The target is ribosome maturation factor RimP from Porphyromonas, possibly just one domain of it.

Target sequence: MSLDTAIIEKYIQELLSPEEFIVKITLSPSNDIDVIIDSEKGITIERCVTLSKEFEKSFNRDETDFSLQIGSACLTSPFSHPRQYQKHIGKPVRVITKEGVRFDGVLKSYNENSFCVVCSELVKSPDGRHRKRHYQDVEHIFRYEEIKSTTYRFD

Starting nanobody, numbered sequentially along the chain: QVQLVESGGGLVQAGDSLRLSCAASGRTISDYDMAWFRQAPGKEREFVAAIIDDDIFTYYADSVRGRFTISKDNAKNTVNLRMNSLKSEDTAIYYCAATESRGKLVFGNPDEYDYWGQGTQVTVSS

Modelled complex:
Amino acid sequence: MSLDTAIIEKYIQELLSPEEFIVKITLSPSNDIDVIIDSEKGITIERCVTLSKEFEKSFNRDETDFSLQIGSACLTSPFSHPRQYQKHIGKPVRVITKEGVRFDGVLKSYNENSFCVVCSELVKSPDGRHRKRHYQDVEHIFRYEEIKSTTYRFD
Amino acid sequence: QVQLVESGGGLVQAGDSLRLSCAASGRTISDYDMAWFRQAPGKEREFVAAIIDDDIFTYYADSVRGRFTISKDNAKNTVNLRMNSLKSEDTAIYYCAATESRGKLVFGNPDEYDYWGQGTQVTVSS
């Protein structure tokens, strides 16, 4: 009778194509279900509507009262799934750490524990005088737990 | 290149609110990452708040989080700091700071910021 996120995840996962994945599921005490989907190729509003209809066929509404919203991840939303990193390899990202540092760069690679971003960074003159800005590419490896957010950067 | 002038400081009582303003000239503030710092007598400058990423992201020191709000007004070319629930330990000269947007920025490090205002005194009596 009662819904939980594991049951919802199982049913949604069975409806997804191979390039689609669940980013987030929330379930309120009043059975308000909110599902965020993403896709390696992008996902349309029509696809979200189709998924909603297919999910409702899987559940007997006479036995379970719920509300359902299935939507796509916003391009500017923080990454919360490893495949969002895969989707953005070679693309511009913004990383903000929990310690208050911003890194704008290009996502180079990722694995289960960490990811790498190449940033163009200012290099100070060794003599300490006023100097022209000097930039060089620096690789940074981040553990996911150090990160407040990672987002796609339009530019 | 950009010139910064703070205003809005003064003497207030604990619990009061105050709004600081930082007027920029010479350049538009949309090209800069902006922050407020403060300095009490005999202390080093202390980070208060930053506003970056074209107003999308704000970051606050733990001591002011929930009480202070930083914002930009691009039409007036100002950066503002609304300070609520002021405490005696908030007494300081408050400085507006700016730096050109770049790929890496340590929000709370004053050495990251190239341009500074003259400061405005905030005094909170108990």
């Amino acid at each position: 009778m009662s819904l939980d996120t594991a049951i919802i995840e199982k049913y949604i996962q069975e409806l997804l194509s191979p390039e689609e994945f669940i980013v987030k599921i929330t379930l309120s005490p009043s059975n308000d279900i909110d599902v965020i989907i993403d896709s390696e190729k992008g996902i349309t509003i029509e696809r979200c509507v189709t998924l909603s209809k297919e999910f409702e066929k899987s559940f007997n509404r006479d036995e379970t009262d719920f509300s359902l919203q299935i939507g796509s991840a916003c391009l500017t939303s923080p990454f919360s799934h490893p495949r969002q990193y895969q989707k953005h390899i070679g693309k511009p990202v913004r990383v903000i750490t929990k310690e208050g540092v911003r890194f704008d760069g290009v996502l180079k690679s990722y694995n289960e524990n960490s990811f790498c971003v190449v940033c163009s960074e200012l290099v100070k003159s060794p003599d300490g005088r006023h100097r022209k800005r000097h930039y060089q590419d620096v690789e940074h490896i981040f553990r996911y737990e150090e990160i407040k957010s990672t987002t796609y950067r339009f530019d | 290149q950009v010139q910064l002038v703070e205003s809005g400081g003064g003497l207030v009582q604990a619990g009061d609110s105050l709004r600081l303003s930082c007027a920029a000239s010479g350049r538009t503030i949309s090209d800069y990452d902006m922050a407020w710092f403060r300095q009490a007598p005999g202390k080093e400058r202390e980070f208060v708040a930053a506003i970056i990423d074209d107003d999308i992201f704000t970051y606050y020191a733990d001591s002011v989080r929930g009480r202070f709000t930083i914002s930009k007004d691009n039409a007036k070319n100002t950066v503002n700091l609304r300070m609520n629930s002021l405490k005696s330990e908030d007494t300081a000269i408050y400085y507006c700071a700016a730096t050109e947007s770049r790929g890496k920025l340590v929000f709370g490090n004053p050495d990251e910021y190239d341009y500074w205002g003259q400061g405005t005194q905030v005094t909170v009596s108990s």

All the structures and outcomes here are predictions from a structural model, plausible but not checked by experiment.

The first variant makes the binder swaps F57Y and K104Y, and it ranks better than the start. In CDR2, Y57 keeps the phenylalanine's packing against target I96 and K148 and adds a hydrogen bond to target S149, which the new hydroxyl makes possible. In CDR3, Y104 still lies against target V101 and F103 but gives up the lysine's contact with E121. The extra hydrogen bond is a plausible source of the gain, though the swaps are not tested separately. Both carry forward in the current lead.

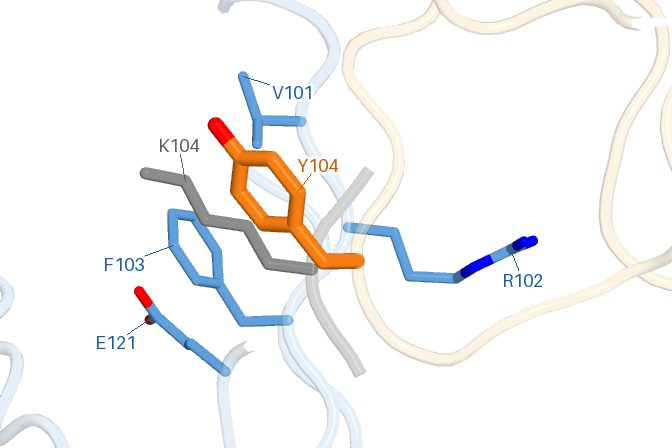
Binder swap K104Y beside target V101, R102, F103 and E121, with the old side chain gray, the new one orange and the target's residues blue. Throughout, dashed lines are the polar contacts of just the one model drawn; some don't hold up in repeat predictions, and the text doesn't count them.

Y57L, G103N and Y104W together are expected to hurt badly. The model finds no dependable placement for this binder, so only the old contacts offer clues. Leucine cannot make Y57's hydrogen bond, and tryptophan needs more room against target V101 and F103. Binder G103 hydrogen bonds backbone to backbone with target D104, at the edge of a strand. Glycine can adopt angles and fit spaces that other residues cannot, so asparagine may disturb that pairing.

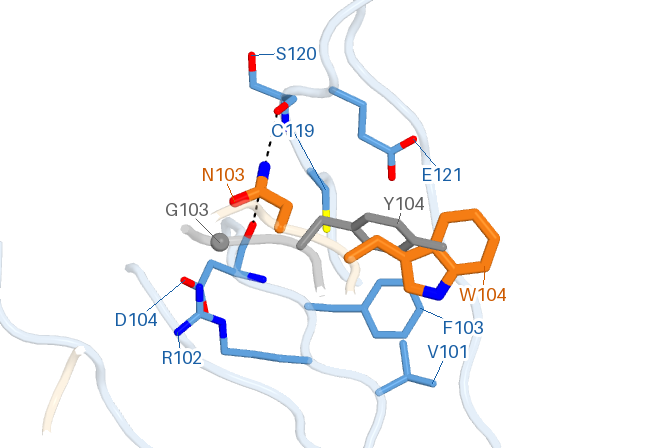
Y104W and G103N near target V101, R102, F103, D104 and E121.

With D54Y in CDR2 and G103A in CDR3, the variant ranks far worse, and again its position on the target is uncertain. Binder D54 has no consistent target contact to lose. Alanine adds only a methyl group at 103, so if that swap is responsible, the pairing with target D104 leaves very little latitude.

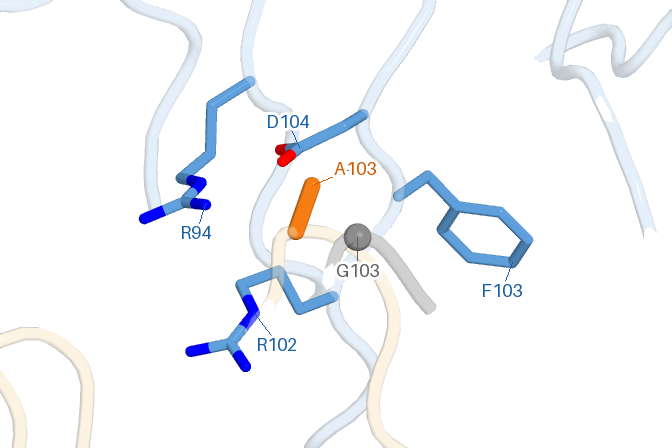
G103A near target R102, F103 and D104, with the variant overlaid on the earlier design's pose.

Next come R102D, G103E and F107L, all in CDR3, and the ranking drops steeply. No reliable complex emerges. In the current lead, binder R102 has a backbone hydrogen bond to target R102. Binder F107 lies across target I96, G100, V101 and R102 while pairing its backbone with G100. Leucine offers less surface than that ring, and the new acids sit close to target D104, where they could be repelled.

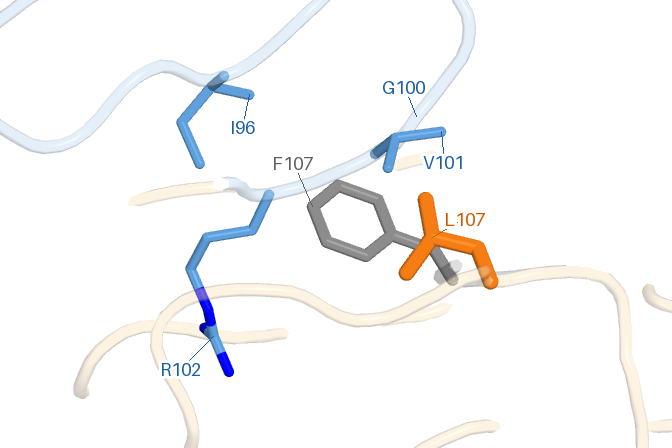
F107L near target I96, G100, V101 and R102, with the variant overlaid on the earlier design's pose.

The combination I52V, R102V and F107P also ranks far below the current lead, with no credible pose. Binder I52 only grazes target R102, and valine at binder 102 could in principle keep a backbone hydrogen bond. Proline is the clearest chemical suspect: it removes the aromatic ring and has no amide hydrogen, which could break the pairing with target G100.

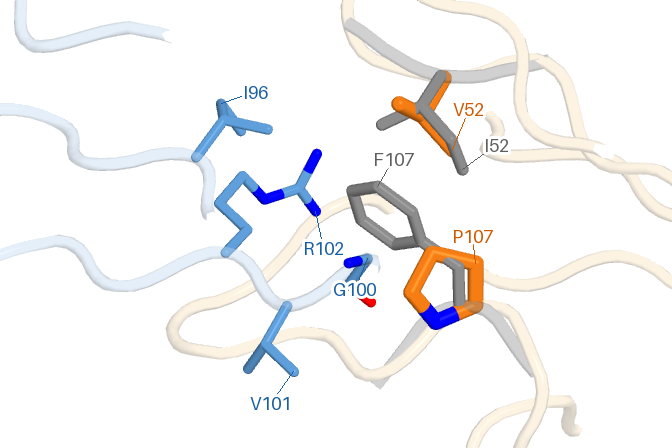
F107P and I52V near target I96, G100, V101 and R102, with the variant overlaid on the earlier design's pose.

S101G with Y104K is expected to hurt a great deal. The binder can no longer be placed with confidence, and the old contacts do little to explain why. Binder S101 makes only glancing contact with target R102, and lysine at 104 already packs against target V101 and F103 in the starting design.

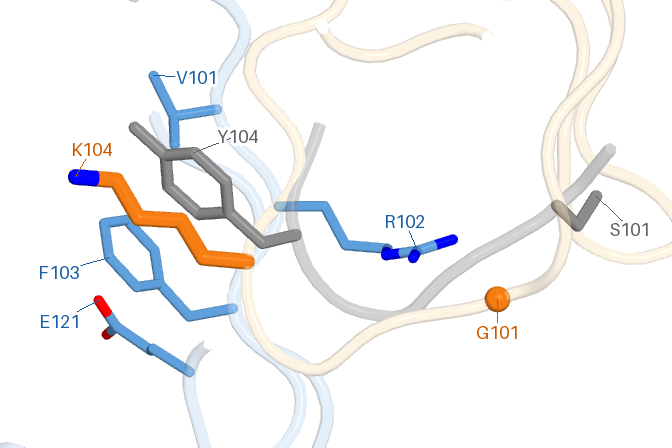
Y104K and S101G near target V101, R102, F103 and E121.

Pairing G103S with Y104W gives a much worse ranking and leaves the binding mode unresolved. Even a small side chain at 103 may upset the backbone contact with target D104. Tryptophan could also crowd target V101 and F103, and since it appears only alongside a change at 103, its own effect is unknown.

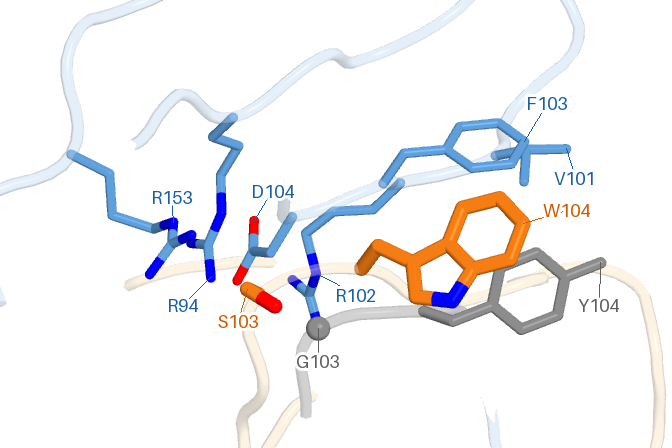
Y104W and G103S near target V101, R102, F103 and D104, with the variant overlaid on the earlier design's pose.

I52T, S101G and Y104K together are expected to help. K104 lies against target V101 and F103 and regains E121, whose negative charge suits a lysine. T52 lightly brushes target R94 and R102, and G101 just reaches R102. Larger changes appear elsewhere: binder D54 forms a salt bridge with target R94, binder D114 forms one with target R133, and binder I56 meets target T76. Meanwhile, binder D53 loses its packing on R94 and its salt bridge with R102, and binder F107 slips off target V101.

The same S101G and Y104K fare very poorly without I52T, so the threonine makes the difference in this background. Its own contacts are too slight to explain that, but a smaller, more polar residue may let the loops settle differently. All three swaps enter the current lead.

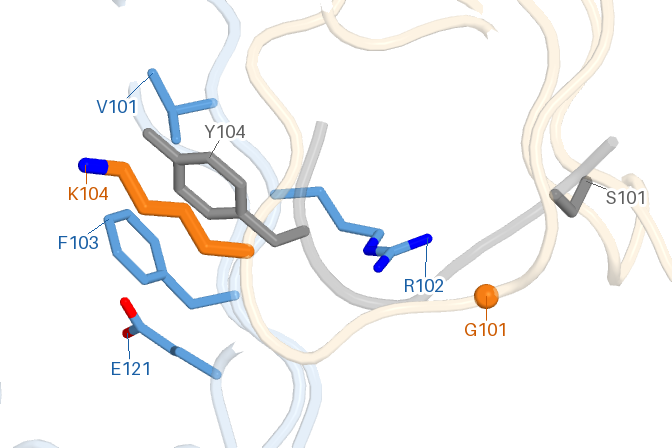
Y104K and S101G with target V101, R102, F103 and E121.

A variant carrying T52Q, L105D and F107S ranks far worse and has no trustworthy pose. Binder L105 pairs its backbone with target R102 and also packs against that residue, while F107 covers target I96, G100 and R102. Aspartate might seem a good partner for an arginine, but here the arginine also serves as a packing surface. Small polar residues at 105 and 107 probably strip away that nonpolar contact, and the longer glutamine at 52 may add to the trouble.

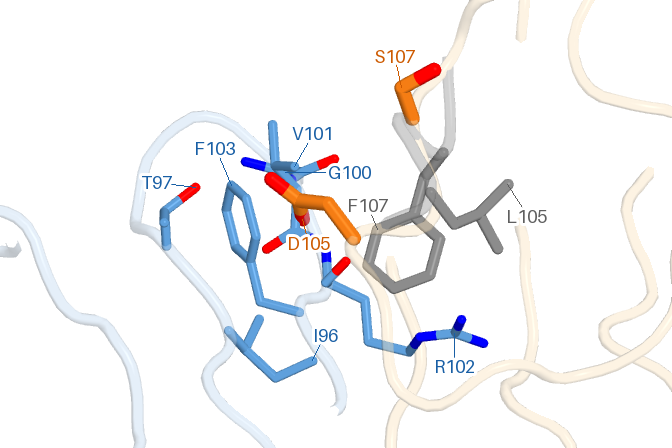
L105D and F107S near target I96, G100, V101 and R102, with the variant overlaid on the earlier design's pose.

The ranking improves with D54Y and T99V. Y54 trades the aspartate's salt bridge with target R94 for packing against both R94 and R153, and aromatic rings are well suited to arginine's flat, charged end. Neighboring binder D55 now packs on R94 and supplies a salt bridge to it, although binder I56 leaves target T76. Position 99 in CDR3 has no lasting target contact as either residue. The contacts therefore point to Y54, but an indirect effect of V99 remains possible.

Both swaps are kept in the current lead. Tyrosine is evidently workable at 54, which casts more suspicion on G103A in their earlier pairing.

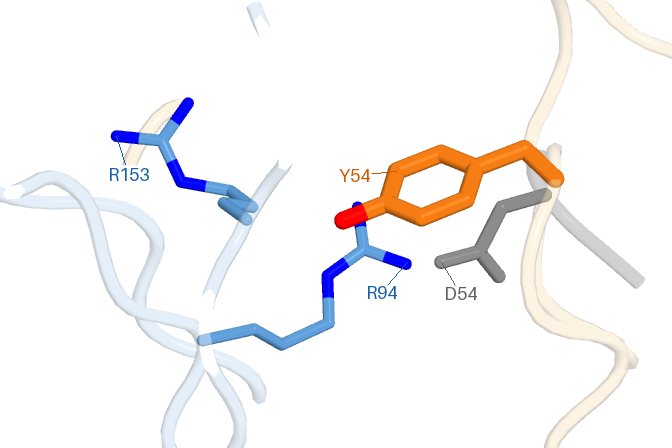
D54Y beside target R94 and R153.

Y57L, Y59K and G103D make the ranking far worse. This time the binder is modelled in a different pose. It leaves behind Y57's packing on target I96 and K148, Y59's packing on G100, and G103's backbone bond to D104. Instead, L57 rests on target T26 and I36, K59 forms a salt bridge with D34, and D103 pairs with the backbone of I25, unfavorably close to the like charge of E9. These new contacts more likely reflect loss of the original fit than a useful second site.

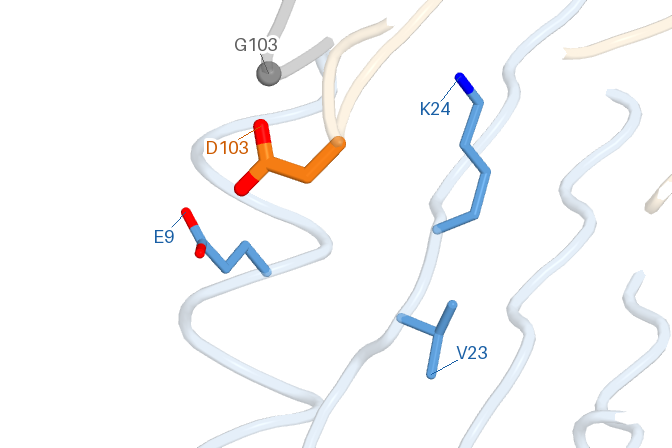
G103D near target E9, V23 and K24, with the old binder overlaid on the new pose.

Swapping in G103V and L105Y is expected to hurt severely, and no convincing pose is found. Both positions pair their backbones with the target strand, at D104 and R102 respectively. Branched valine is a poor stand-in for glycine, and tyrosine may be too large for the place where leucine packs against target R102.

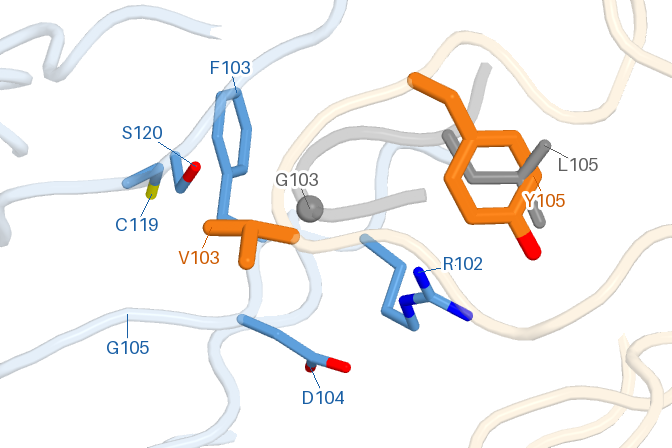
G103V and L105Y near target R102, F103 and D104, with the variant overlaid on the earlier design's pose.

Y54D plus L105Y ranks much worse too, without a settled position on the target. The first swap removes the ring that lies against target R94 and R153. Earlier leads hold their pose with aspartate at 54, however, so L105Y is the likelier cause, perhaps because its bulk disturbs the backbone pairing with target R102.

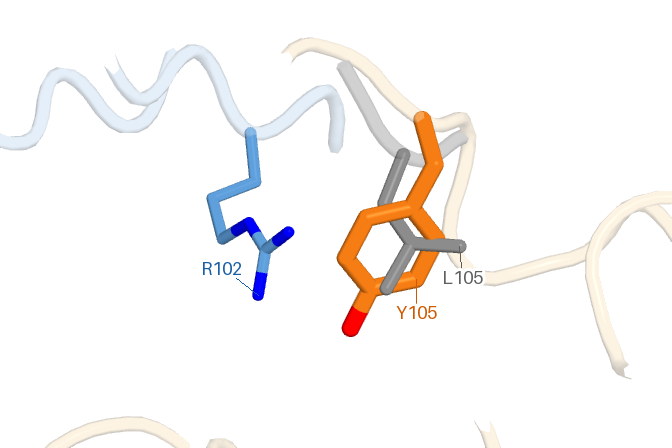
L105Y beside target R102.

For D53G with G101E, the result is a large fall in rank. G53 loses the aspartate's salt bridge with target R94. E101, replacing a glycine that only skims target Y135, makes its own bridge to R94, but the surroundings change. Binder Y54 and D55 stop packing on R94, Y57 comes off target K148, and binder R65 ends up near that same positive lysine. Binder F107 does gain contact with target I96. Supplying the acid from CDR3 apparently fails to make up for the disrupted CDR2 contacts.

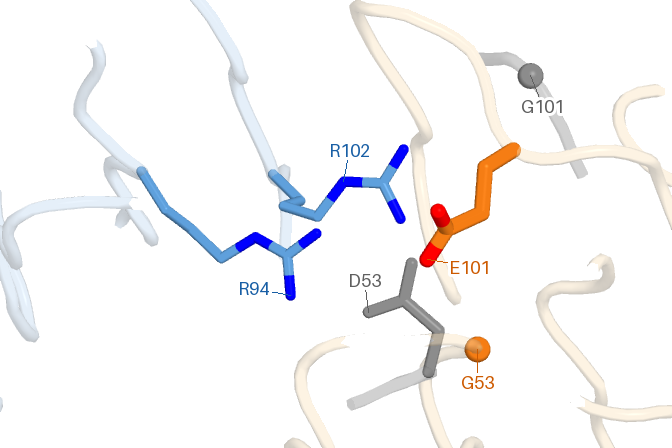
G101E and D53G near target R94 and R102.

R102K, G103N and D114L are expected to do substantial harm, and the model cannot place the binder reliably. Binder R102 has a backbone bond to target R102 and sits near the like charge of target R133, which lysine would not relieve. Leucine at 114 removes the salt bridge with R133, and asparagine at 103 again puts the pairing with target D104 at risk.

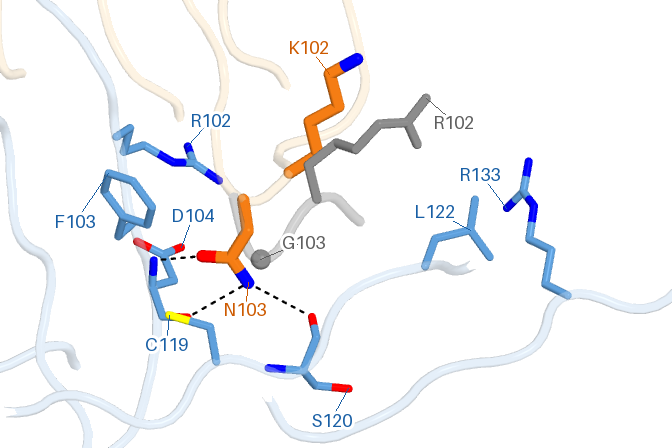
G103N and R102K near target R102, F103, D104 and R133.

With Y54V and D114S, the design ranks far below the current lead. V54 has a backbone hydrogen bond to target R94 but loses the tyrosine's packing on R94 and R153, while S114 no longer holds target R133. Each swap gives up a side-chain interaction with arginine, and either or both could account for the drop.

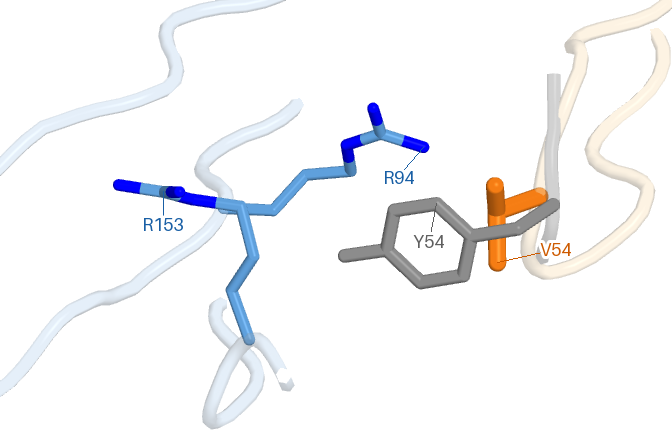
Y54V beside target R94 and R153.

The best design overall is the lead reached with D54Y and T99V. It differs from the start by I52T, D54Y, F57Y, T99V and S101G, with lysine restored at 104. It ranks far better than the start, though its predicted interface is only moderately confident.

Final sequence: QVQLVESGGGLVQAGDSLRLSCAASGRTISDYDMAWFRQAPGKEREFVAAITDYDIYTYYADSVRGRFTISKDNAKNTVNLRMNSLKSEDTAIYYCAAVEGRGKLVFGNPDEYDYWGQGTQVTVSS

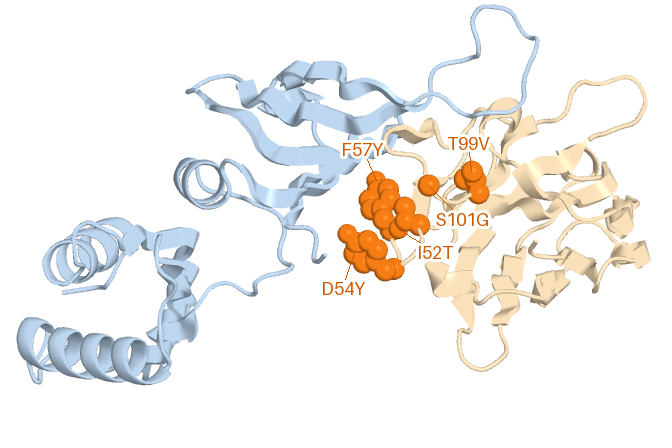
The whole final complex, with the target pale blue, the binder pale orange and the side chains that differ from the start as orange spheres.

The predictions favor a CDR3 that runs along the target strand, with binder 102, 103, 105 and 107 making backbone hydrogen bonds to target G100, R102 and D104. Glycine looks like the residue to keep at binder 103, since every variant that replaces it ranks far worse, although each has other swaps too. Binder L105, V106 and F107 supply nonpolar packing on target G100, V101 and R102. Position 104 can use lysine or tyrosine against target V101 and F103, depending on the background, and the lysine-containing lead benefits from threonine at 52.

Around that strand, the predictions favor acids and aromatic rings for the target's positive residues. Binder D33 meets target R102, D53 and D55 meet R94, and D114 meets R133. Binder Y54 packs on target R94 and R153, Y57 on I96 and K148, and Y59 on G100. The changes to be wary of are any side chain at 103, tyrosine or aspartate at 105, loss of the ring at 107, and removal of the acids and tyrosines that hold the target's arginines.